The target, the bacterial CRISPR type III-B/RAMP module-associated protein Cmr5: MRTLKQEYATTAFRFVEEVRDKKFKKEYLSRVKKLPSMITHNGLLTTLTFLYSKAKGDLENKADGVILRQLVEFLSDNEENVEGFIRKLAEETDFKKLLLYTKRALQLSQWLKRIAEGTLEEETSNAN

The starting binder, a nanobody: EVQLVESGGGLVQAGGSLRLSCVASGIDISDDVMAWYRQPPGNERDWVATIYGDLTSYADSVKGRFTVSRDNAKNTLYLQMNSLEPEDTATYYCWDNDNKIWGQGTLVTVSS

Here is the predicted structure of the unmutated complex.
Amino acid sequence: MRTLKQEYATTAFRFVEEVRDKKFKKEYLSRVKKLPSMITHNGLLTTLTFLYSKAKGDLENKADGVILRQLVEFLSDNEENVEGFIRKLAEETDFKKLLLYTKRALQLSQWLKRIAEGTLEEETSNAN
Amino acid sequence: EVQLVESGGGLVQAGGSLRLSCVASGIDISDDVMAWYRQPPGNERDWVATIYGDLTSYADSVKGRFTVSRDNAKNTLYLQMNSLEPEDTATYYCWDNDNKIWGQGTLVTVSS
């Protein structure tokens, strides 16, 4: 359990570091705040295909594209591109494998939200 | 009552050092994502550093000069600030991300 918690936390710090100086960091923060709910309510495959449609082929300079690349990198251990991994999920018939991917994605998304809120949040007036 | 209280701010010459403390009471921060922010005069609050356990992240402007740390036995978060520059002048705030609580702030003034 500690090893898995440390894996998620370490990965989240690395992923948030990628975006903290980017022009789209506010969009990234907004999306990752919603990401756990998207996965929980709509499922992993639906969440990935939504991000894919929003990225419009840009995995480096759009928040949703970066999030998609980050999720796929983590879930595939950096062994699949985005399109390949989405197809792999869509064709997967083993419910236990799909559940494992979904649990891992949910855990990472919760850590992304925690770290992004702690790192990317800008407070303009309401410190009280 | 739940609160975060910063201390250690003050006036320091450029090139000098200060150590800020943030003592939490009414909550246990040992498993929380904690952060330091600063608000330069007349500007918005800027992120400085984030810590969870031994994992840390820093703004580019403070990397290599500032170190965030924690002492869970004392329920305290620290910010060691070295090689201070006039641009570091700000009110420094402790933030508990998990409980959504700000501290009251401690003023750091760096003279040239």

Residues are numbered sequentially along each chain, not by an antibody scheme. All structures and outcomes were model predictions, and experiments might show different effects on binding.

The site on Cmr5 was mostly helical. Target Ala9, Phe13, Trp111 and Ile115 offered a nonpolar surface, covered by binder Val33 in CDR1 and Thr50, Tyr52, Leu55 and Ser57 in CDR2. The target's charged Lys5, Glu17, Arg20, Arg114 and Glu117 formed salt bridges with the binder, whose framework also lay along the target segment running on from Thr119.

The first variant, p.Tyr52Thr in CDR2, scored below the starting design, which remained the reference, meaning the best design so far. The tyrosine had hydrogen-bonded to target Lys5 and rested against Ala9, Phe13 and Trp111. No reliable binding mode emerged for the variant, and threonine was probably too short to cover that patch.

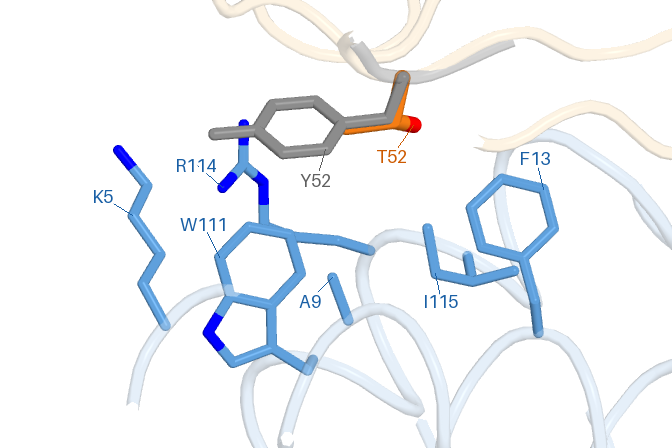
Binder p.Tyr52Thr overlaid on the earlier pose near target Lys5, Phe13 and Trp111, with the old side chain gray, the new one orange and target residues blue. Dashes in these pictures mark polar contacts in a single prediction; only those that persist from model to model count as bonds in the text.

The CDR2 replacement p.Ile51Val was predicted to be helpful and was carried forward. Both isoleucine and the smaller valine only grazed target Phe13, so the contacts did not explain the gain.

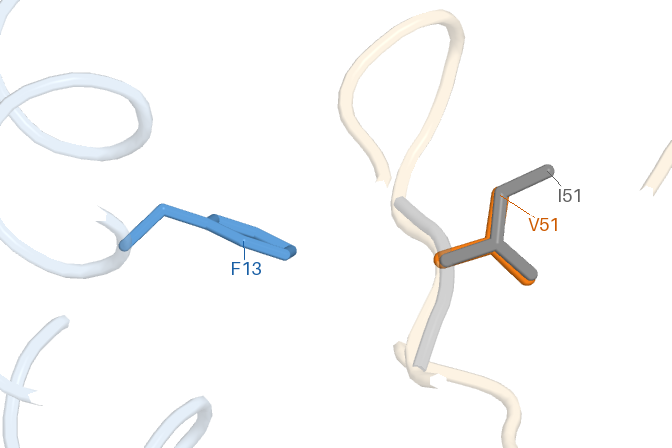
Binder p.Ile51Val beside target Phe13.

Combining p.Asp31Gly + p.Tyr52His gave a large predicted loss. Asp31, in CDR1, had made a salt bridge with target Lys5 and a backbone hydrogen bond to Arg114. Glycine removed the charge while histidine shrank the ring at position 52. The binder could not be placed confidently, and either change could have been responsible.

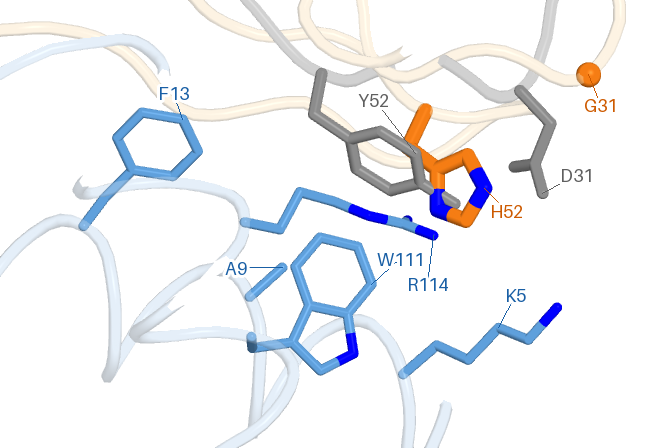
Binder p.Asp31Gly + p.Tyr52His with target Lys5, Phe13, Trp111 and Arg114.

The variant p.Thr50Lys + p.Tyr52Leu scored far below the reference. Binder Thr50 had touched target Phe13 and hydrogen-bonded to Thr119 and the Gly118 backbone. A long, charged lysine plausibly suited that close fit poorly, but the aromatic ring at 52 was also gone, and the new arrangement was uncertain.

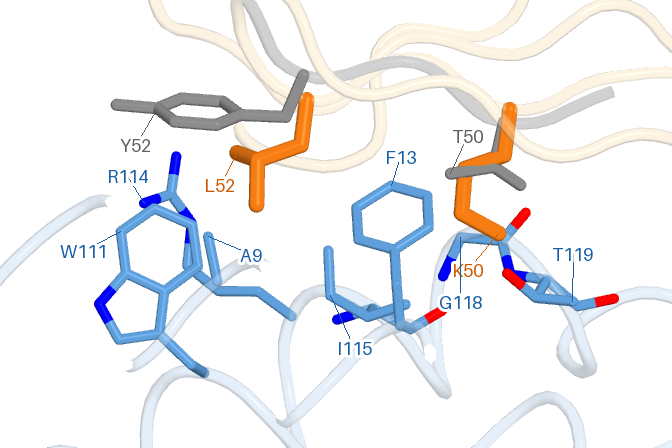
Binder p.Thr50Lys + p.Tyr52Leu overlaid on the earlier pose near target Phe13, Trp111, Gly118 and Thr119.

With p.Val33Gly + p.Tyr52Leu, the nanobody was predicted to bind much worse. Its Val33 had leaned against target Arg114 and Ile115, and glycine had no side chain to offer them. The model found no dependable pose, and the valine's contribution could not be separated from the tyrosine's.

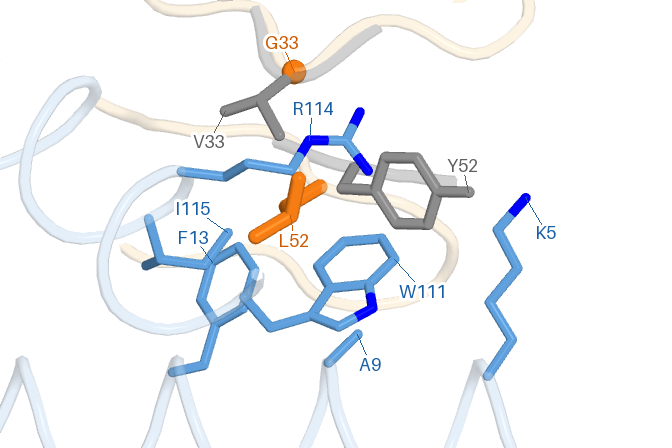
Binder p.Val33Gly + p.Tyr52Leu overlaid on the earlier pose near target Phe13, Trp111, Arg114 and Ile115.

On its own, p.Asp31Asn was predicted to be very damaging. Asparagine kept roughly the shape of aspartate but lacked the negative charge that had paired with target Lys5. This suggested that the charge mattered in this reference, although the variant's contacts were too uncertain to read.

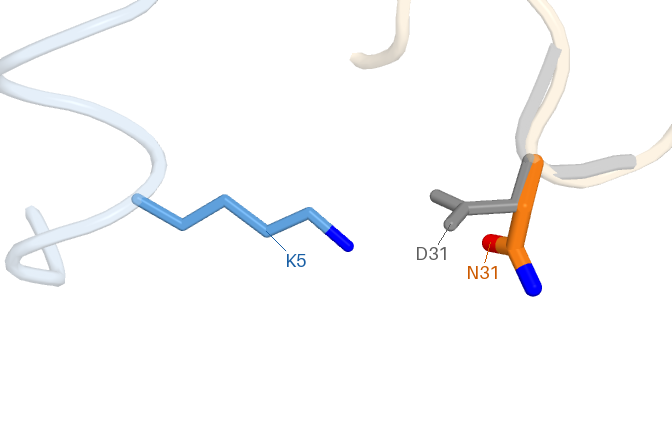
Binder p.Asp31Asn overlaid on the earlier pose beside target Lys5.

Next, p.Asp31Tyr + p.Tyr52Ala scored far below the reference. A bulky neutral ring replaced the acid facing target Lys5, and only a methyl group remained to cover Ala9, Phe13 and Trp111. No trustworthy complex emerged, perhaps because both charge pairing and packing suffered.

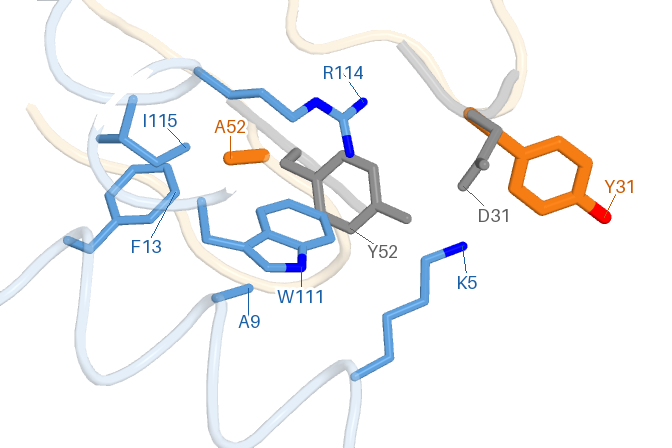
Binder p.Asp31Tyr + p.Tyr52Ala overlaid on the earlier pose near target Lys5, Ala9, Phe13 and Trp111.

The pair p.Val51Phe + p.Lys100Gln was predicted to be harmful. Binder position 51 still had only marginal contact with target Phe13. In CDR3, Lys100 had formed a salt bridge with target Glu117, which the neutral glutamine hardly reached. That loss was a likely cause, though the bulkier phenylalanine may have contributed.

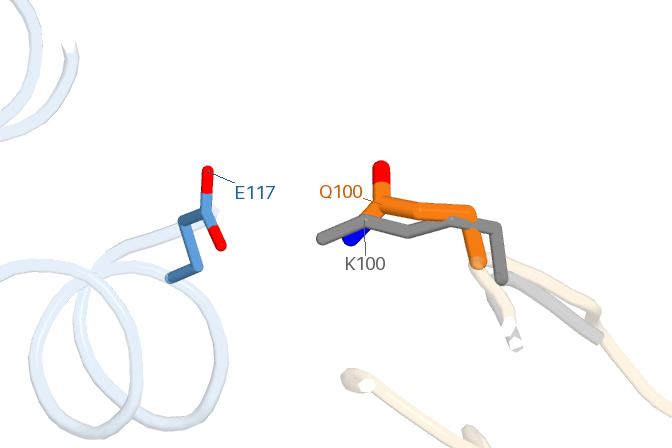
Binder p.Lys100Gln beside target Glu117.

Tested alone, p.Tyr52His brought a large predicted loss. The binder's placement became unreliable, presumably because the smaller, more polar ring could not reproduce tyrosine's fit against target Lys5, Ala9, Phe13 and Trp111. This replacement could therefore have accounted for the earlier result with p.Asp31Gly by itself.

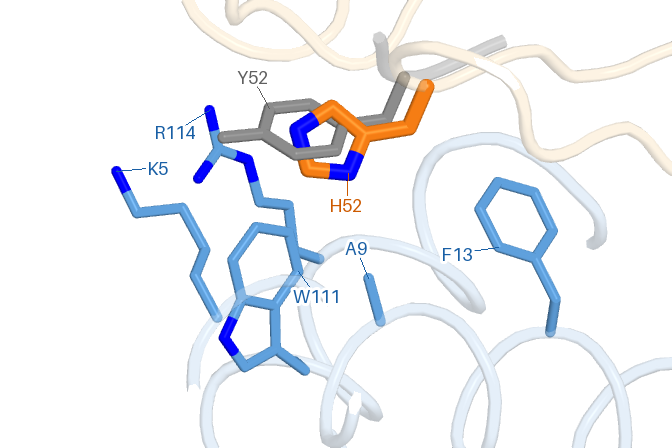
Binder p.Tyr52His with target Lys5, Ala9, Phe13 and Trp111.

The variant p.Tyr52Phe + p.Asp98Gln was predicted to bind far worse. Phenylalanine kept the ring but lacked the hydroxyl for bonding to target Lys5, while glutamine removed the CDR3 charge that had paired with target Arg114. With both changed and no reliable structure, the value of the hydroxyl remained open.

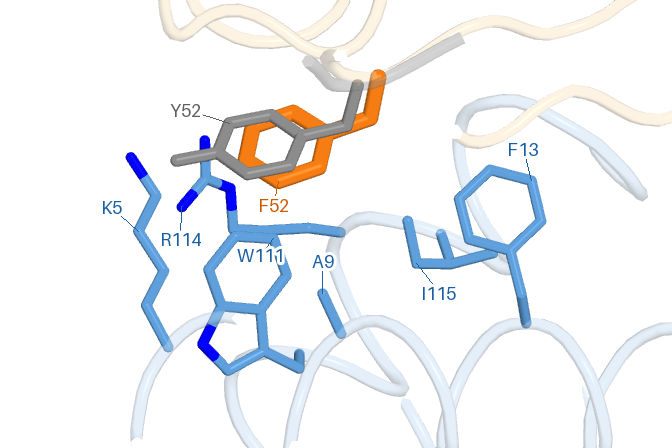
Binder p.Tyr52Phe with target Lys5, Phe13, Trp111 and Arg114.

In CDR2, p.Thr56Asp + p.Tyr58Leu scored above the reference and took its place. Before and after, position 56 only brushed target Phe13, and position 58 scarcely met Arg20. Elsewhere, binder framework residues Tyr37 and Trp102 gained packing against target Thr124. The benefit may thus have been indirect, and neither replacement could be credited alone.

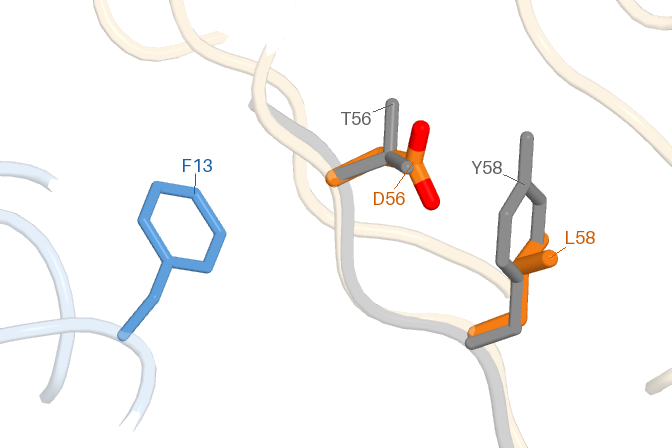
Binder p.Thr56Asp + p.Tyr58Leu with target Phe13.

The combination p.Tyr52Thr + p.Asp56Val was predicted to be strongly harmful. Binder Tyr52 had still covered target Ala9, Phe13 and Trp111, whereas Asp56 was peripheral. The new pose was unresolved. Losing the ring probably contributed, as it had seemed to before, but the valine's share was unknown.

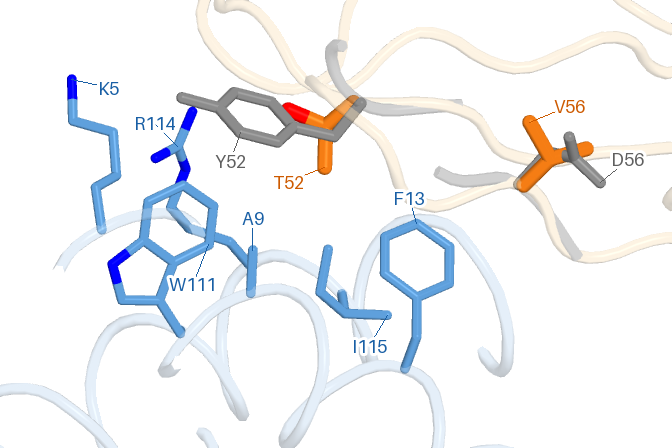
Binder p.Tyr52Thr + p.Asp56Val overlaid on the earlier pose near target Ala9, Phe13 and Trp111.

Across CDR1 and CDR3, p.Asp32Trp + p.Asn97Val gave a predicted gain and became the reference. Tryptophan, like the aspartate, made little contact with target Arg114. Valine gave up asparagine's hydrogen bond to the Arg114 backbone but stayed against target Glu117 and Gly118.

Elsewhere, binder Tyr37 gained a hydrogen bond to the target Glu121 backbone, and binder Thr50 settled against Gly118. Binder Asp31 lost its salt bridge to target Lys5, and binder Ser57 its hydrogen bond to target Glu17. These mixed changes did not clearly explain the gain or single out either replacement.

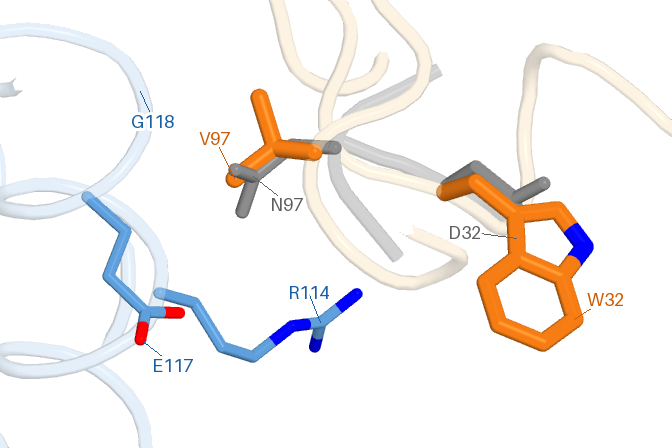
Binder p.Asp32Trp + p.Asn97Val with target Arg114, Glu117 and Gly118.

With p.Tyr52Lys + p.Asp56Asn, the design scored far below the reference. Lysine still lay against target Phe13 and Trp111 but lost the Ala9 contact and the hydrogen bond to Lys5, whose like charge may have repelled it. Binder position 56 stayed at the fringe of Phe13. The whole binder shifted, and its Trp102 left target Thr124.

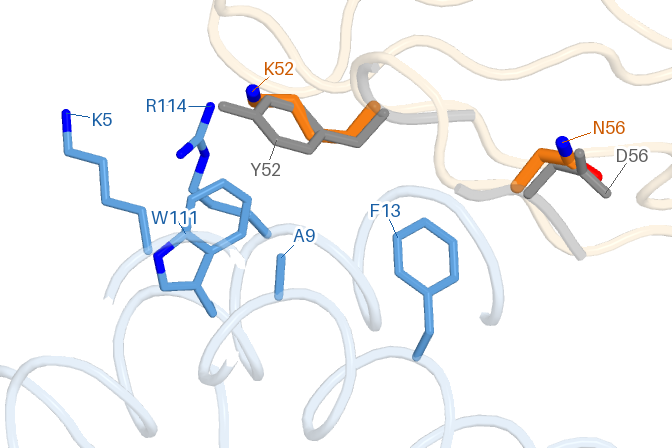
Binder p.Tyr52Lys + p.Asp56Asn with target Lys5, Ala9, Phe13 and Trp111.

A variant carrying p.Asp31Leu + p.Ser57Asp was predicted to bind much worse. In the reference, binder Asp31 had retained its backbone hydrogen bond to target Arg114, and binder Ser57 had touched target Phe13. The variant had no dependable pose. An acid near target Phe13 and Glu17 might have been unfavorable, as might losing the acid at binder position 31.

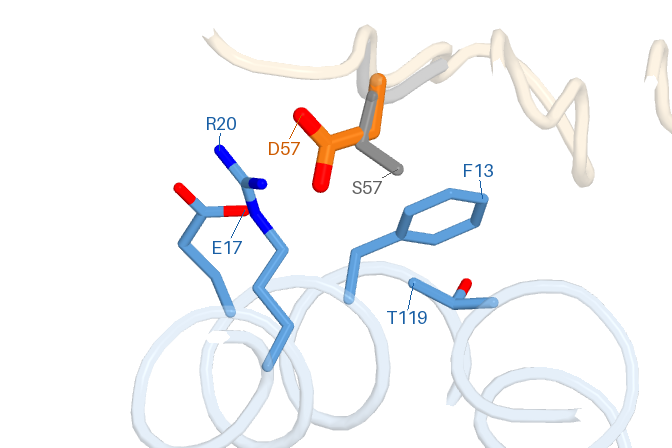
Binder p.Ser57Asp overlaid on the earlier pose near target Phe13, Glu17, Arg20 and Thr119.

The CDR3 replacement p.Val97Ile was predicted to be very damaging. Isoleucine kept the packing against target Glu117 and Gly118 and also reached Arg114. Binder Asp31 and Ser57 regained their bonds to target Lys5 and Glu17, while binder Trp102 lost target Thr124. The contacts did not explain so large a loss, though the extra bulk may have disturbed the fit.

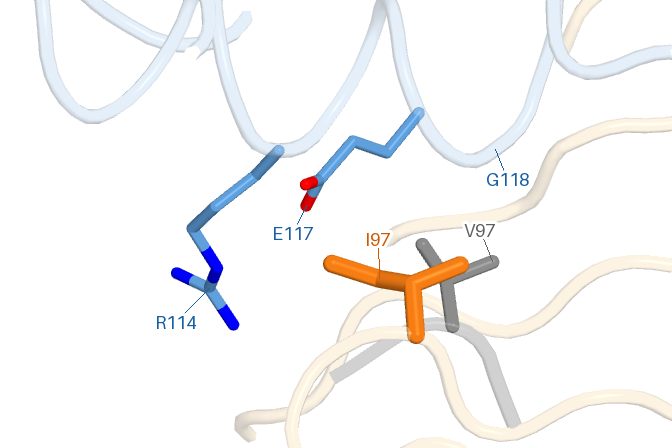
Binder p.Val97Ile with target Arg114, Glu117 and Gly118.

The best design overall carried p.Asp32Trp + p.Ile51Val + p.Thr56Asp + p.Tyr58Leu + p.Asn97Val. It scored far above the start, and its interface was predicted with confidence.

Its sequence: EVQLVESGGGLVQAGGSLRLSCVASGIDISDWVMAWYRQPPGNERDWVATVYGDLDSLADSVKGRFTVSRDNAKNTLYLQMNSLEPEDTATYYCWDVDNKIWGQGTLVTVSS

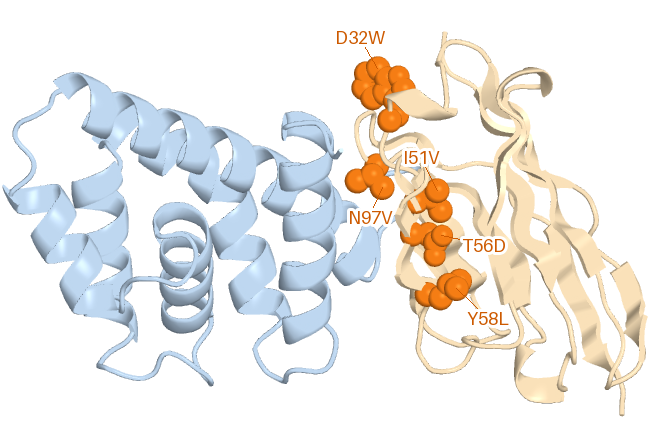
The final complex, with Cmr5 pale blue, the binder pale orange and the side chains that differ from the start as orange spheres.

Against Cmr5, the predictions favored tyrosine at binder position 52, covering target Ala9, Phe13 and Trp111 and bonding to Lys5, together with aspartate at binder position 31. Every variant altering either scored lower, including single replacements. With less direct support, they favored small side chains at binder Val33, against target Arg114 and Ile115, and at binder Thr50, whose hydroxyl suited target Gly118 and Thr119. Similar evidence supported the charges of binder Asp98 and Lys100, opposite target Arg114 and Glu117.

Predicted gains came from variants changing peripheral binder positions 32, 51, 56 and 58, in one case together with valine at 97. The predictions argued against shrinking or charging position 52, neutralizing position 31, or enlarging Val97 to isoleucine, even though that last change added contacts.